The surface this binder covers is a leucine-rich helical face flanked by proline-rich loops, on a bacterial DUF6429 domain-containing protein. The binder is a 64-residue minibinder that lays two helices across it. The structures and binding outcomes here are all predictions, with no experimental measurements behind them.

Target sequence: MENLIRDLTLMLLYLTSWAEKTPFGAVRRSWKGYPFETLDELAKEGVIDGSGRAKSVRLTEAGEKEARRLLARYGLNAPEPPEHESRATRPQKP

Starting binder: SRRIRRRAARIRAIIRIIKEILGILKRESDPNSPKVRRHMRHVERHKEELEEELEELEEEAEED

The predicted pose of the binder on its target:
């Protein structure tokens, strides 16, 4: 059950993520819309970086790879999140 | 426009996957667990927000 919630939460963070441009390149972010204990566990695994007061987390490169692996493992044929920063692709914040 | 229709198609696909994720949670986890219930509420809220956005996008696409 704990692994299941962890797996599903990471997949959802990825599926609902958006790209954000920074001076050092694009990063992928997703809202902190899940219980803090689950987000803390994911951060300890190195799949997200969710420190600070921001309302979103950053998906690490490892997190993106793991999310794609999990989607394939569960047989979920998901579209890739958009690579472009765009107002039209940004979800409403919680 | 084609951009709006592509985004609508993507949101439709994500909603389908969220429904599958909710099904997995219902089958494989304890429905009385407060942690499971909290996660299911978060997931259902995300689905509802996407459904609202999809409706708006489909209305905009018809204007083209």
């Amino acid at each position: 059950m704990e692994n299941l919630i962890r797996d599903l939460t990471l997949m959802l963070l990825y599926l609902t993520s958006w790209a954000e441009k920074t001076p050092f390149g694009a990063v992928r972010r997703s809202w902190k819309g899940y219980p803090f204990e689950t987000l803390d566990e994911l951060a300890k695994e190195g799949v997200i970086d969710g420190s600070g007061r921001a309302k979103s987390v950053r998906l690490t490169e490892a997190g993106e790879k793991e999310a794609r692996r999990l989607l394939a493992r569960y047989g979920l044929n998901a579209p890739e999140p958009p690579e472009h920063e765009s107002r039209a692709t940004r979800p409403q914040k919680p | 426009s084609r951009r709006i229709r592509r985004r609508a198609a993507r949101i439709r696909a994500i909603i389908r996957i969220i429904k599958e994720i909710l099904g997995i949670l219902k089958r494989e986890s304890d429905p009385n667990s407060p942690k499971v219930r909290r996660h299911m509420r978060h997931v259902e809220r995300h689905k509802e927000e996407l459904e609202e956005e999809l409706e708006e996008l489909e209305e905009e696409a018809e204007e083209d």

## Candidate 1

Q: What follows from changing His39 to Tyr in the binder's second helix?

A: The design is more likely to bind, by the model, and becomes the running best. Tyrosine keeps histidine's contacts with target Ile5 and Pro35, but trades a hydrogen bond to target Thr38 for bonds to the side chain and backbone of target Thr9. Its longer reach probably suits this partly polar site.

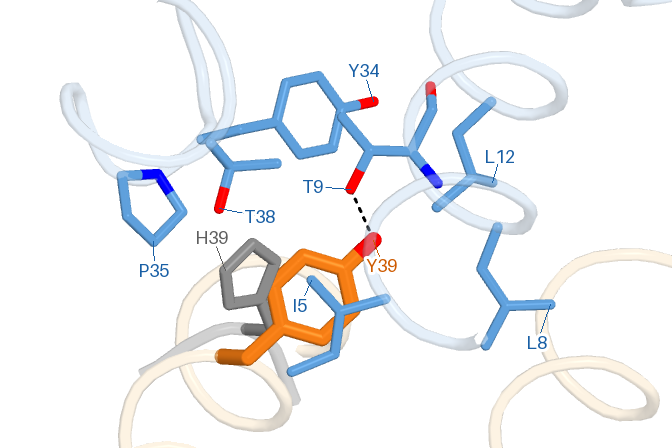
His39 to Tyr near target Ile5, Thr9 and Pro35, with the old side chain gray, the new one orange and target residues blue. Here and below, any dashes link polar atoms that lie close in one sampled model; a bond that most other predictions lack is treated as absent in the text.

## Candidate 2

Q: What about binder Arg16 to Gln and Arg38 to Ile, one in each helix?

A: The predicted chance of binding is about the same, so neither is kept. Position 16 loses a hydrogen bond to the target's Asn77 backbone, and position 38 a salt bridge to target Glu37. Both links appear dispensable.

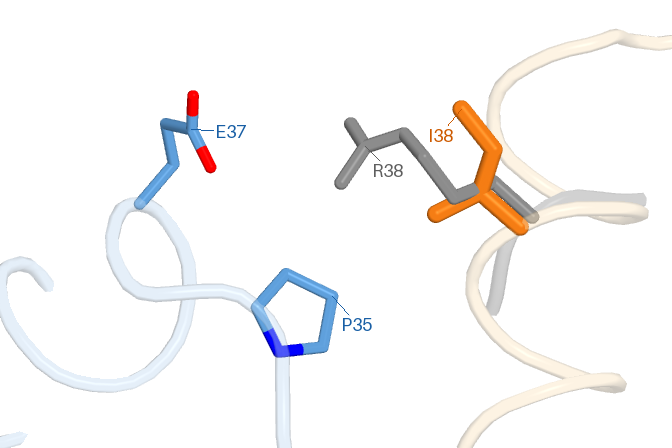
Arg38 to Ile beside target Pro35 and Glu37.

## Candidate 3

Q: How does the binder fare with Ile17 to Leu and His42 to Ala?

A: The model finds it less likely to bind, and the pair is dropped. Leu17 reaches further, adding target Leu76 and Asn77, but Ala42 gives up histidine's contact with target Tyr34 and Pro35. Alanine may be too short, though either replacement could be responsible.

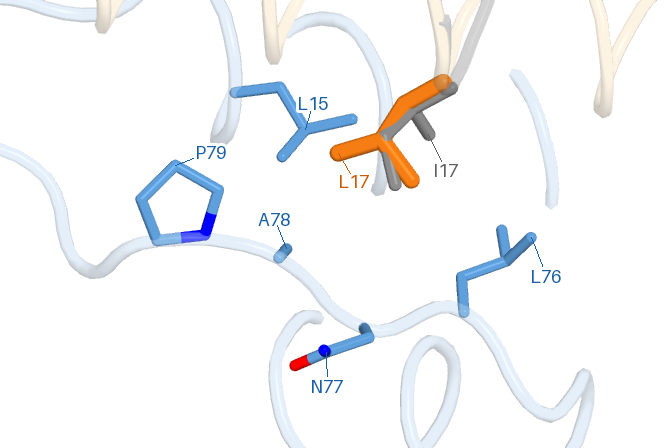
Ile17 to Leu among target Leu15, Leu76, Asn77 and Ala78.

## Candidate 4

Q: What happens with binder Arg10 to Tyr and Glu49 to Asn?

A: Binding becomes more likely in the model, and both carry forward. In the first helix, Tyr10 retains target Pro79 and Pro82, adds target Pro81 and hydrogen-bonds to the target's Leu15 backbone. Aromatic rings sit well against prolines, a plausible explanation. Position 49 has no lasting target contact either way, but its share is not isolated.

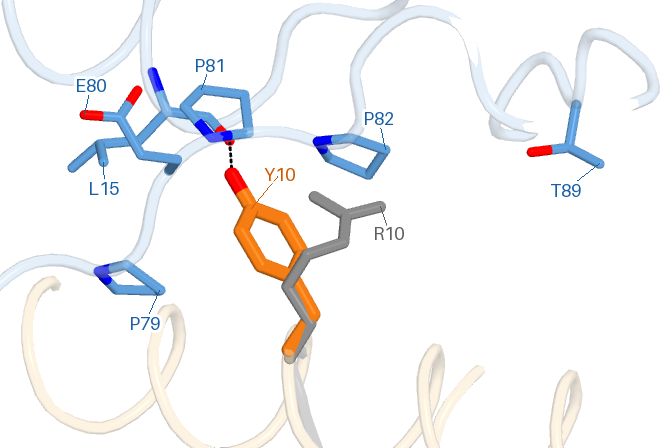
Arg10 to Tyr with target Leu15, Pro79, Pro81 and Pro82.

## Candidate 5

Q: Where do Arg3 to Pro and Ile17 to Tyr, both in the first helix, leave the binder?

A: It is less likely to bind, by the model, so the running best stands. Tyr17 spreads along the target loop from Leu76 to Pro79, while binder Ala13 and Ile14 lose target Pro79. The ring may crowd its neighbours. Proline, which removes a faint contact with target Ser86, may also disturb the helix.

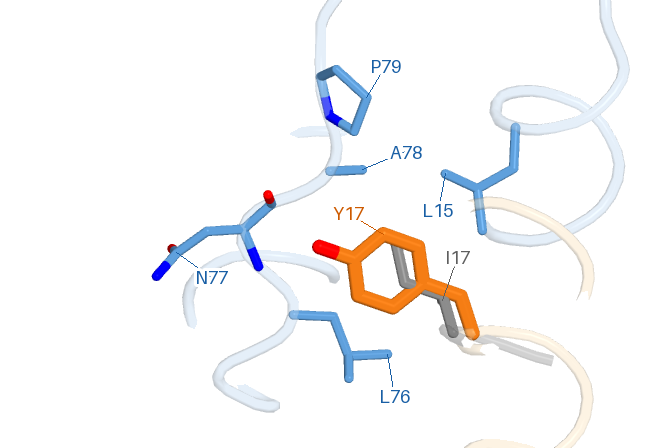
Ile17 to Tyr beside target Leu15 and Leu76 through Pro79.

## Candidate 6

Q: What does binder Tyr10 to Trp do alone?

A: It makes binding less likely in the model, and tyrosine stays. Tryptophan still meets target Pro79 and Pro82 and adds target Thr16, but loses target Pro81 and the hydrogen bond to target Leu15. Tyrosine's shape and hydroxyl evidently offer more here than aromatic bulk alone.

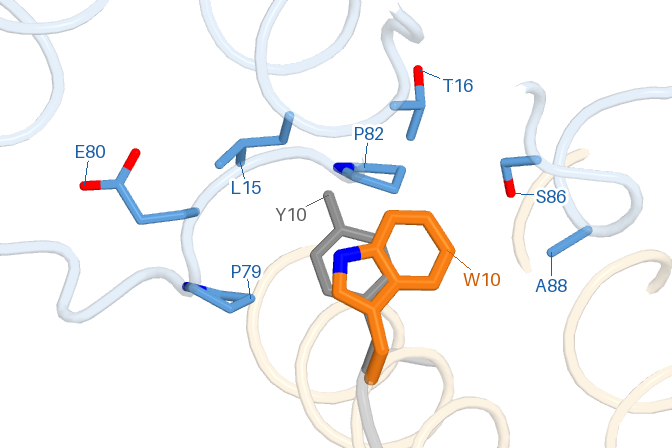
Tyr10 to Trp near target Leu15, Thr16, Pro79 and Pro82.

## Candidate 7

Q: How does His42 to Lys, in the binder's second helix, turn out?

A: This candidate is more likely to bind, by the model, and is the new running best. Lysine lies against target Tyr34 and Pro35 as histidine did, presumably using its long hydrocarbon stem, but leaves target Gly33. Elsewhere, binder Arg7 gains a hydrogen bond to the target's Thr89 backbone. These shifts do not clearly explain the gain.

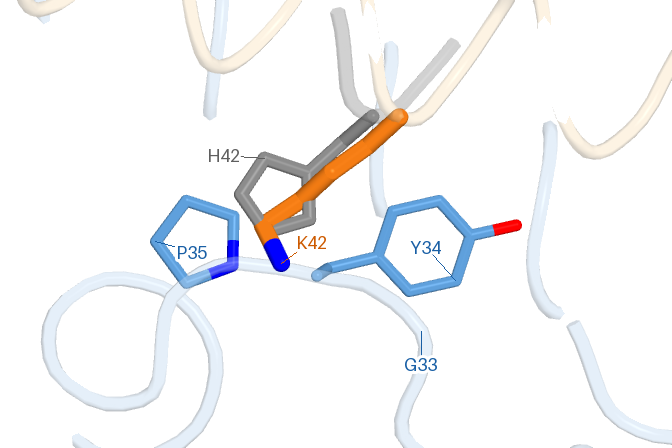
His42 to Lys beside target Gly33, Tyr34 and Pro35.

## Candidate 8

Q: What comes of Arg7 to Val and Arg16 to Met in the binder's first helix?

A: The model rates the design less likely to bind, and it is set aside. Neither new side chain can donate a hydrogen bond, so position 7 loses its bond to target Thr89, and position 16 its bond to target Asn77. Candidate 2 tolerated the latter loss, which points tentatively to position 7.

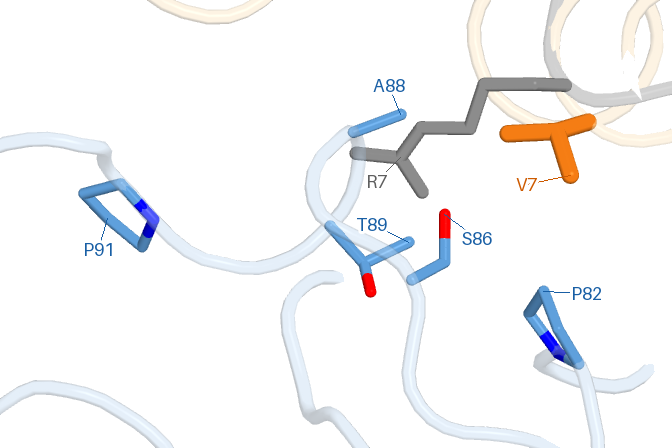
Arg7 to Val near target Ser86, Ala88 and Thr89.

## Candidate 9

Q: What if Ser29 to Thr, in the binder's loop, accompanies Tyr39 to Arg?

A: Predicted binding is far less likely, and both are discarded. Thr29 keeps serine's contact with target Met1. Arg39 still hydrogen-bonds to the side chain of target Thr9, but loses that residue's backbone and target Ile5. A flexible, charged chain probably fills the ring's place poorly, although the replacements are not separated.

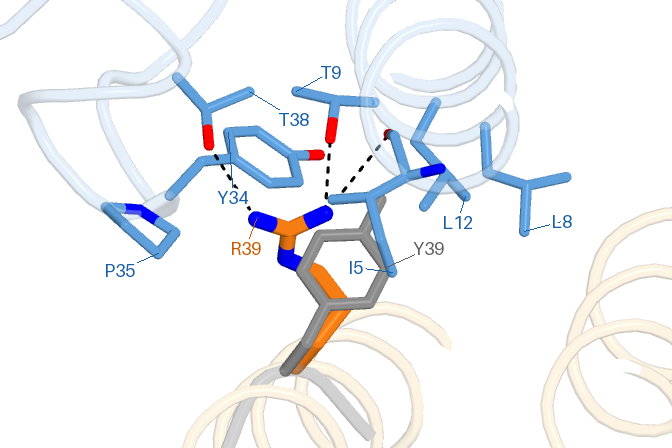
Tyr39 to Arg among target Ile5, Thr9, Tyr34 and Pro35.

## Candidate 10

Q: What is the effect of Ile14 to Val with Leu22 to Met in the binder's first helix?

A: Together they make binding more likely, by the model, and join the running best. The smaller Val14 keeps target Leu15 and releases target Pro79, while position 22 has no persistent target contact before or after. Elsewhere, binder Ile17 gains target Leu15, binder Tyr39 gains target Leu8, and binder His46 bonds to the target's Gly33 backbone. The helices may settle better, but neither replacement can take sole credit.

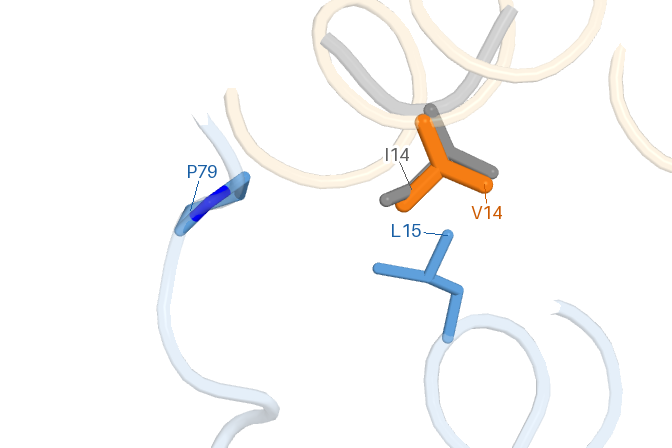
Ile14 to Val with target Leu15 and Pro79.

## Candidate 11

Q: How do His46 to Asn and Leu50 to Phe fare in the binder's second helix?

A: The result is less likely to bind in the model and is not kept. Asn46 preserves the hydrogen bond to target Tyr34, but loses the bond to target Gly33 and the ring's fit against target Tyr34 and Pro94. Fuller contact between Phe50 and target Thr16 apparently does not compensate.

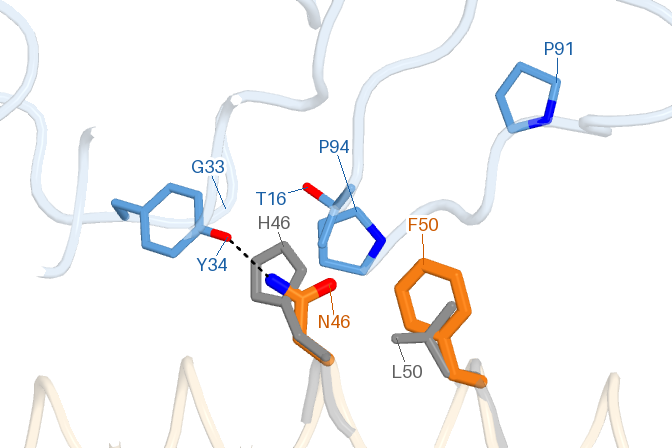
His46 to Asn and Leu50 to Phe near target Thr16, Gly33, Tyr34 and Pro94.

## Candidate 12

Q: What does Ser29 to Gly do in the binder's loop?

A: The model finds binding about as likely as before, so serine remains. Contact with target Met1 fades, while binder Ile24 and Glu28 pick up target Leu4. The serine side chain seems to matter little.

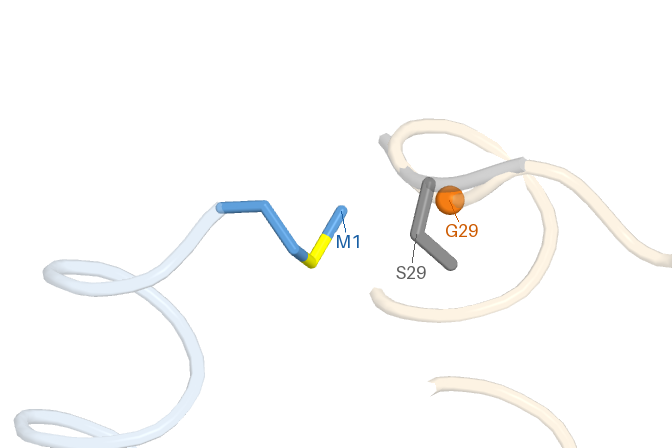
Ser29 to Gly beside target Met1.

## Candidate 13

Q: And Lys35 to His, early in the binder's second helix?

A: The predicted likelihood of binding is essentially unchanged, and the running best stays. Histidine loses the salt bridge to target Glu2 and only grazes target Ile5. As in candidate 2, a charge pair appears expendable, perhaps because water competes for it.

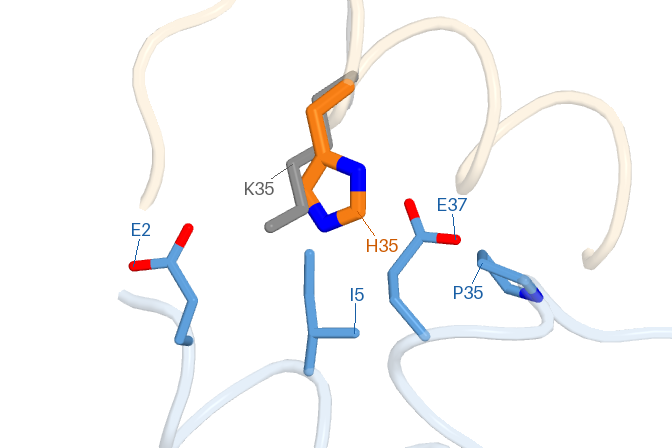
Lys35 to His near target Glu2, Ile5, Pro35 and Glu37.

## Candidate 14

Q: What results from binder Arg7 to Lys with Glu20 to Ile?

A: By the model, this design is less likely to bind, so neither carries forward. Lys7 hydrogen-bonds to the target's Thr89 backbone, where arginine in the running best only brushes the surface. Ile20 meets target Leu76 as glutamate did. These contacts do not explain the decline, though binder Ile21 loses target Leu76 and binder Tyr39 loses target Leu8.

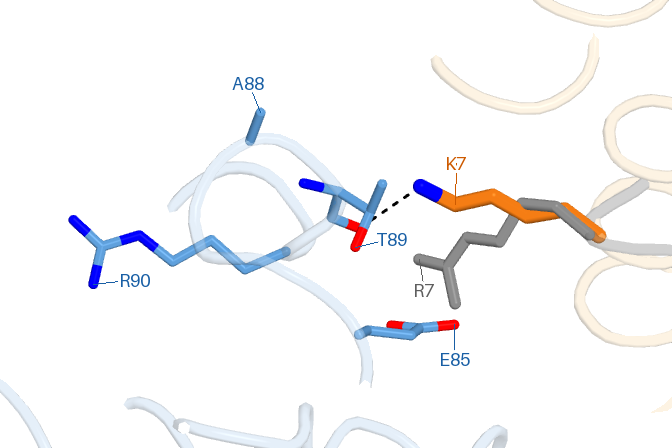
Arg7 to Lys beside target Glu85, Ala88 and Thr89.

## Candidate 15

Q: How does binder His46 to Tyr compare with the running best?

A: It is less likely to bind, by the model, and histidine is retained. Tyrosine reaches target Thr16 and Pro91, hydrogen-bonding to the former, but forfeits the bonds to target Gly33 and Tyr34. Histidine's compact ring probably places its polar atoms better for this loop.

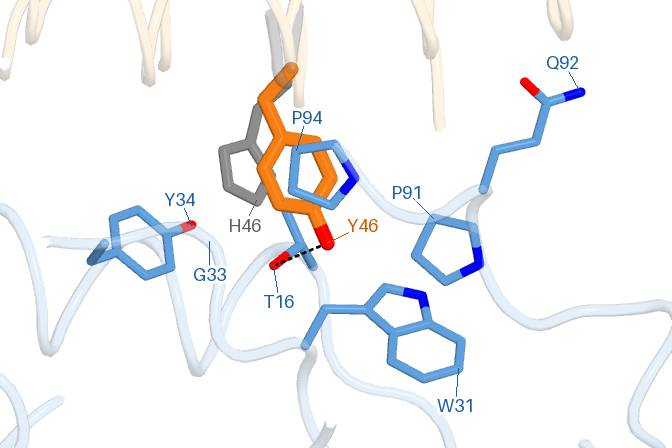
His46 to Tyr among target Thr16, Gly33, Tyr34, Pro91 and Pro94.

## Candidate 16

Q: What happens with Arg7 to Ser and Tyr10 to Lys in the binder's first helix?

A: Binding is far less likely in the model, and the pair is rejected. Ser7 has no lasting target contact. Lys10 merely skims the target's proline-rich loop and loses the hydrogen bond to target Leu15. Losing the ring is the likelier cause, consistent with candidate 4, though position 7 may contribute.

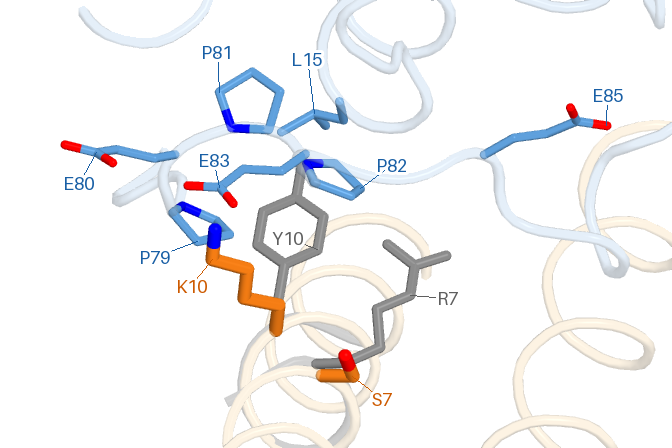
Tyr10 to Lys and Arg7 to Ser near target Leu15, Pro79, Pro81 and Pro82.

## The overall best

Candidate 10 is the best design, far more likely to bind than the start, by the model. It carries Arg10 to Tyr, Ile14 to Val, Leu22 to Met, His39 to Tyr, His42 to Lys and Glu49 to Asn, and its interface is predicted with confidence.

Final binder: SRRIRRRAAYIRAVIRIIKEIMGILKRESDPNSPKVRRYMRKVERHKENLEEELEELEEEAEED

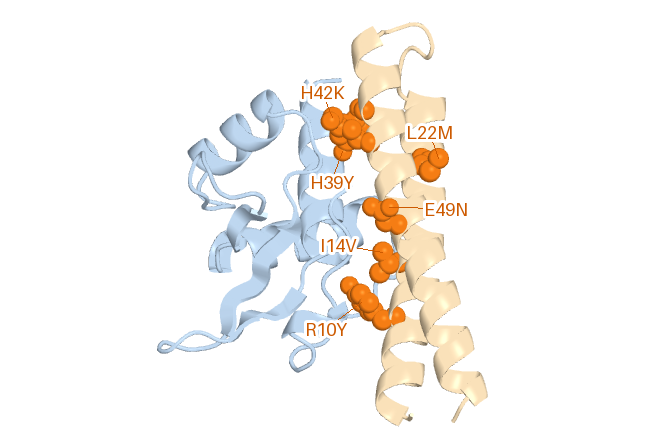
The final complex, with the target pale blue, the binder pale orange and side chains that differ from the start as orange spheres.

## What this target wants

The predictions favor a nonpolar centre flanked by rings that also form hydrogen bonds. Aliphatic side chains at binder positions 14, 17, 18, 21, 25 and 43 cover target Leu8, Leu12, Leu15 and Leu76. Binder Tyr10 lies along the target's prolines and bonds to its Leu15 backbone, while binder Tyr39 bonds to target Thr9. Binder His46 and the long Lys42 hold the target loop from Gly33 to Pro35.

The predictions disfavor larger rings at binder positions 10 and 46. Paired replacements also caution, less directly, against putting charged chains in place of either tyrosine, shortening position 42, or altering Arg7 or Ile17. The salt bridges from binder positions 35 and 38 seem optional, and reaching more target residues does not by itself make predicted binding more likely.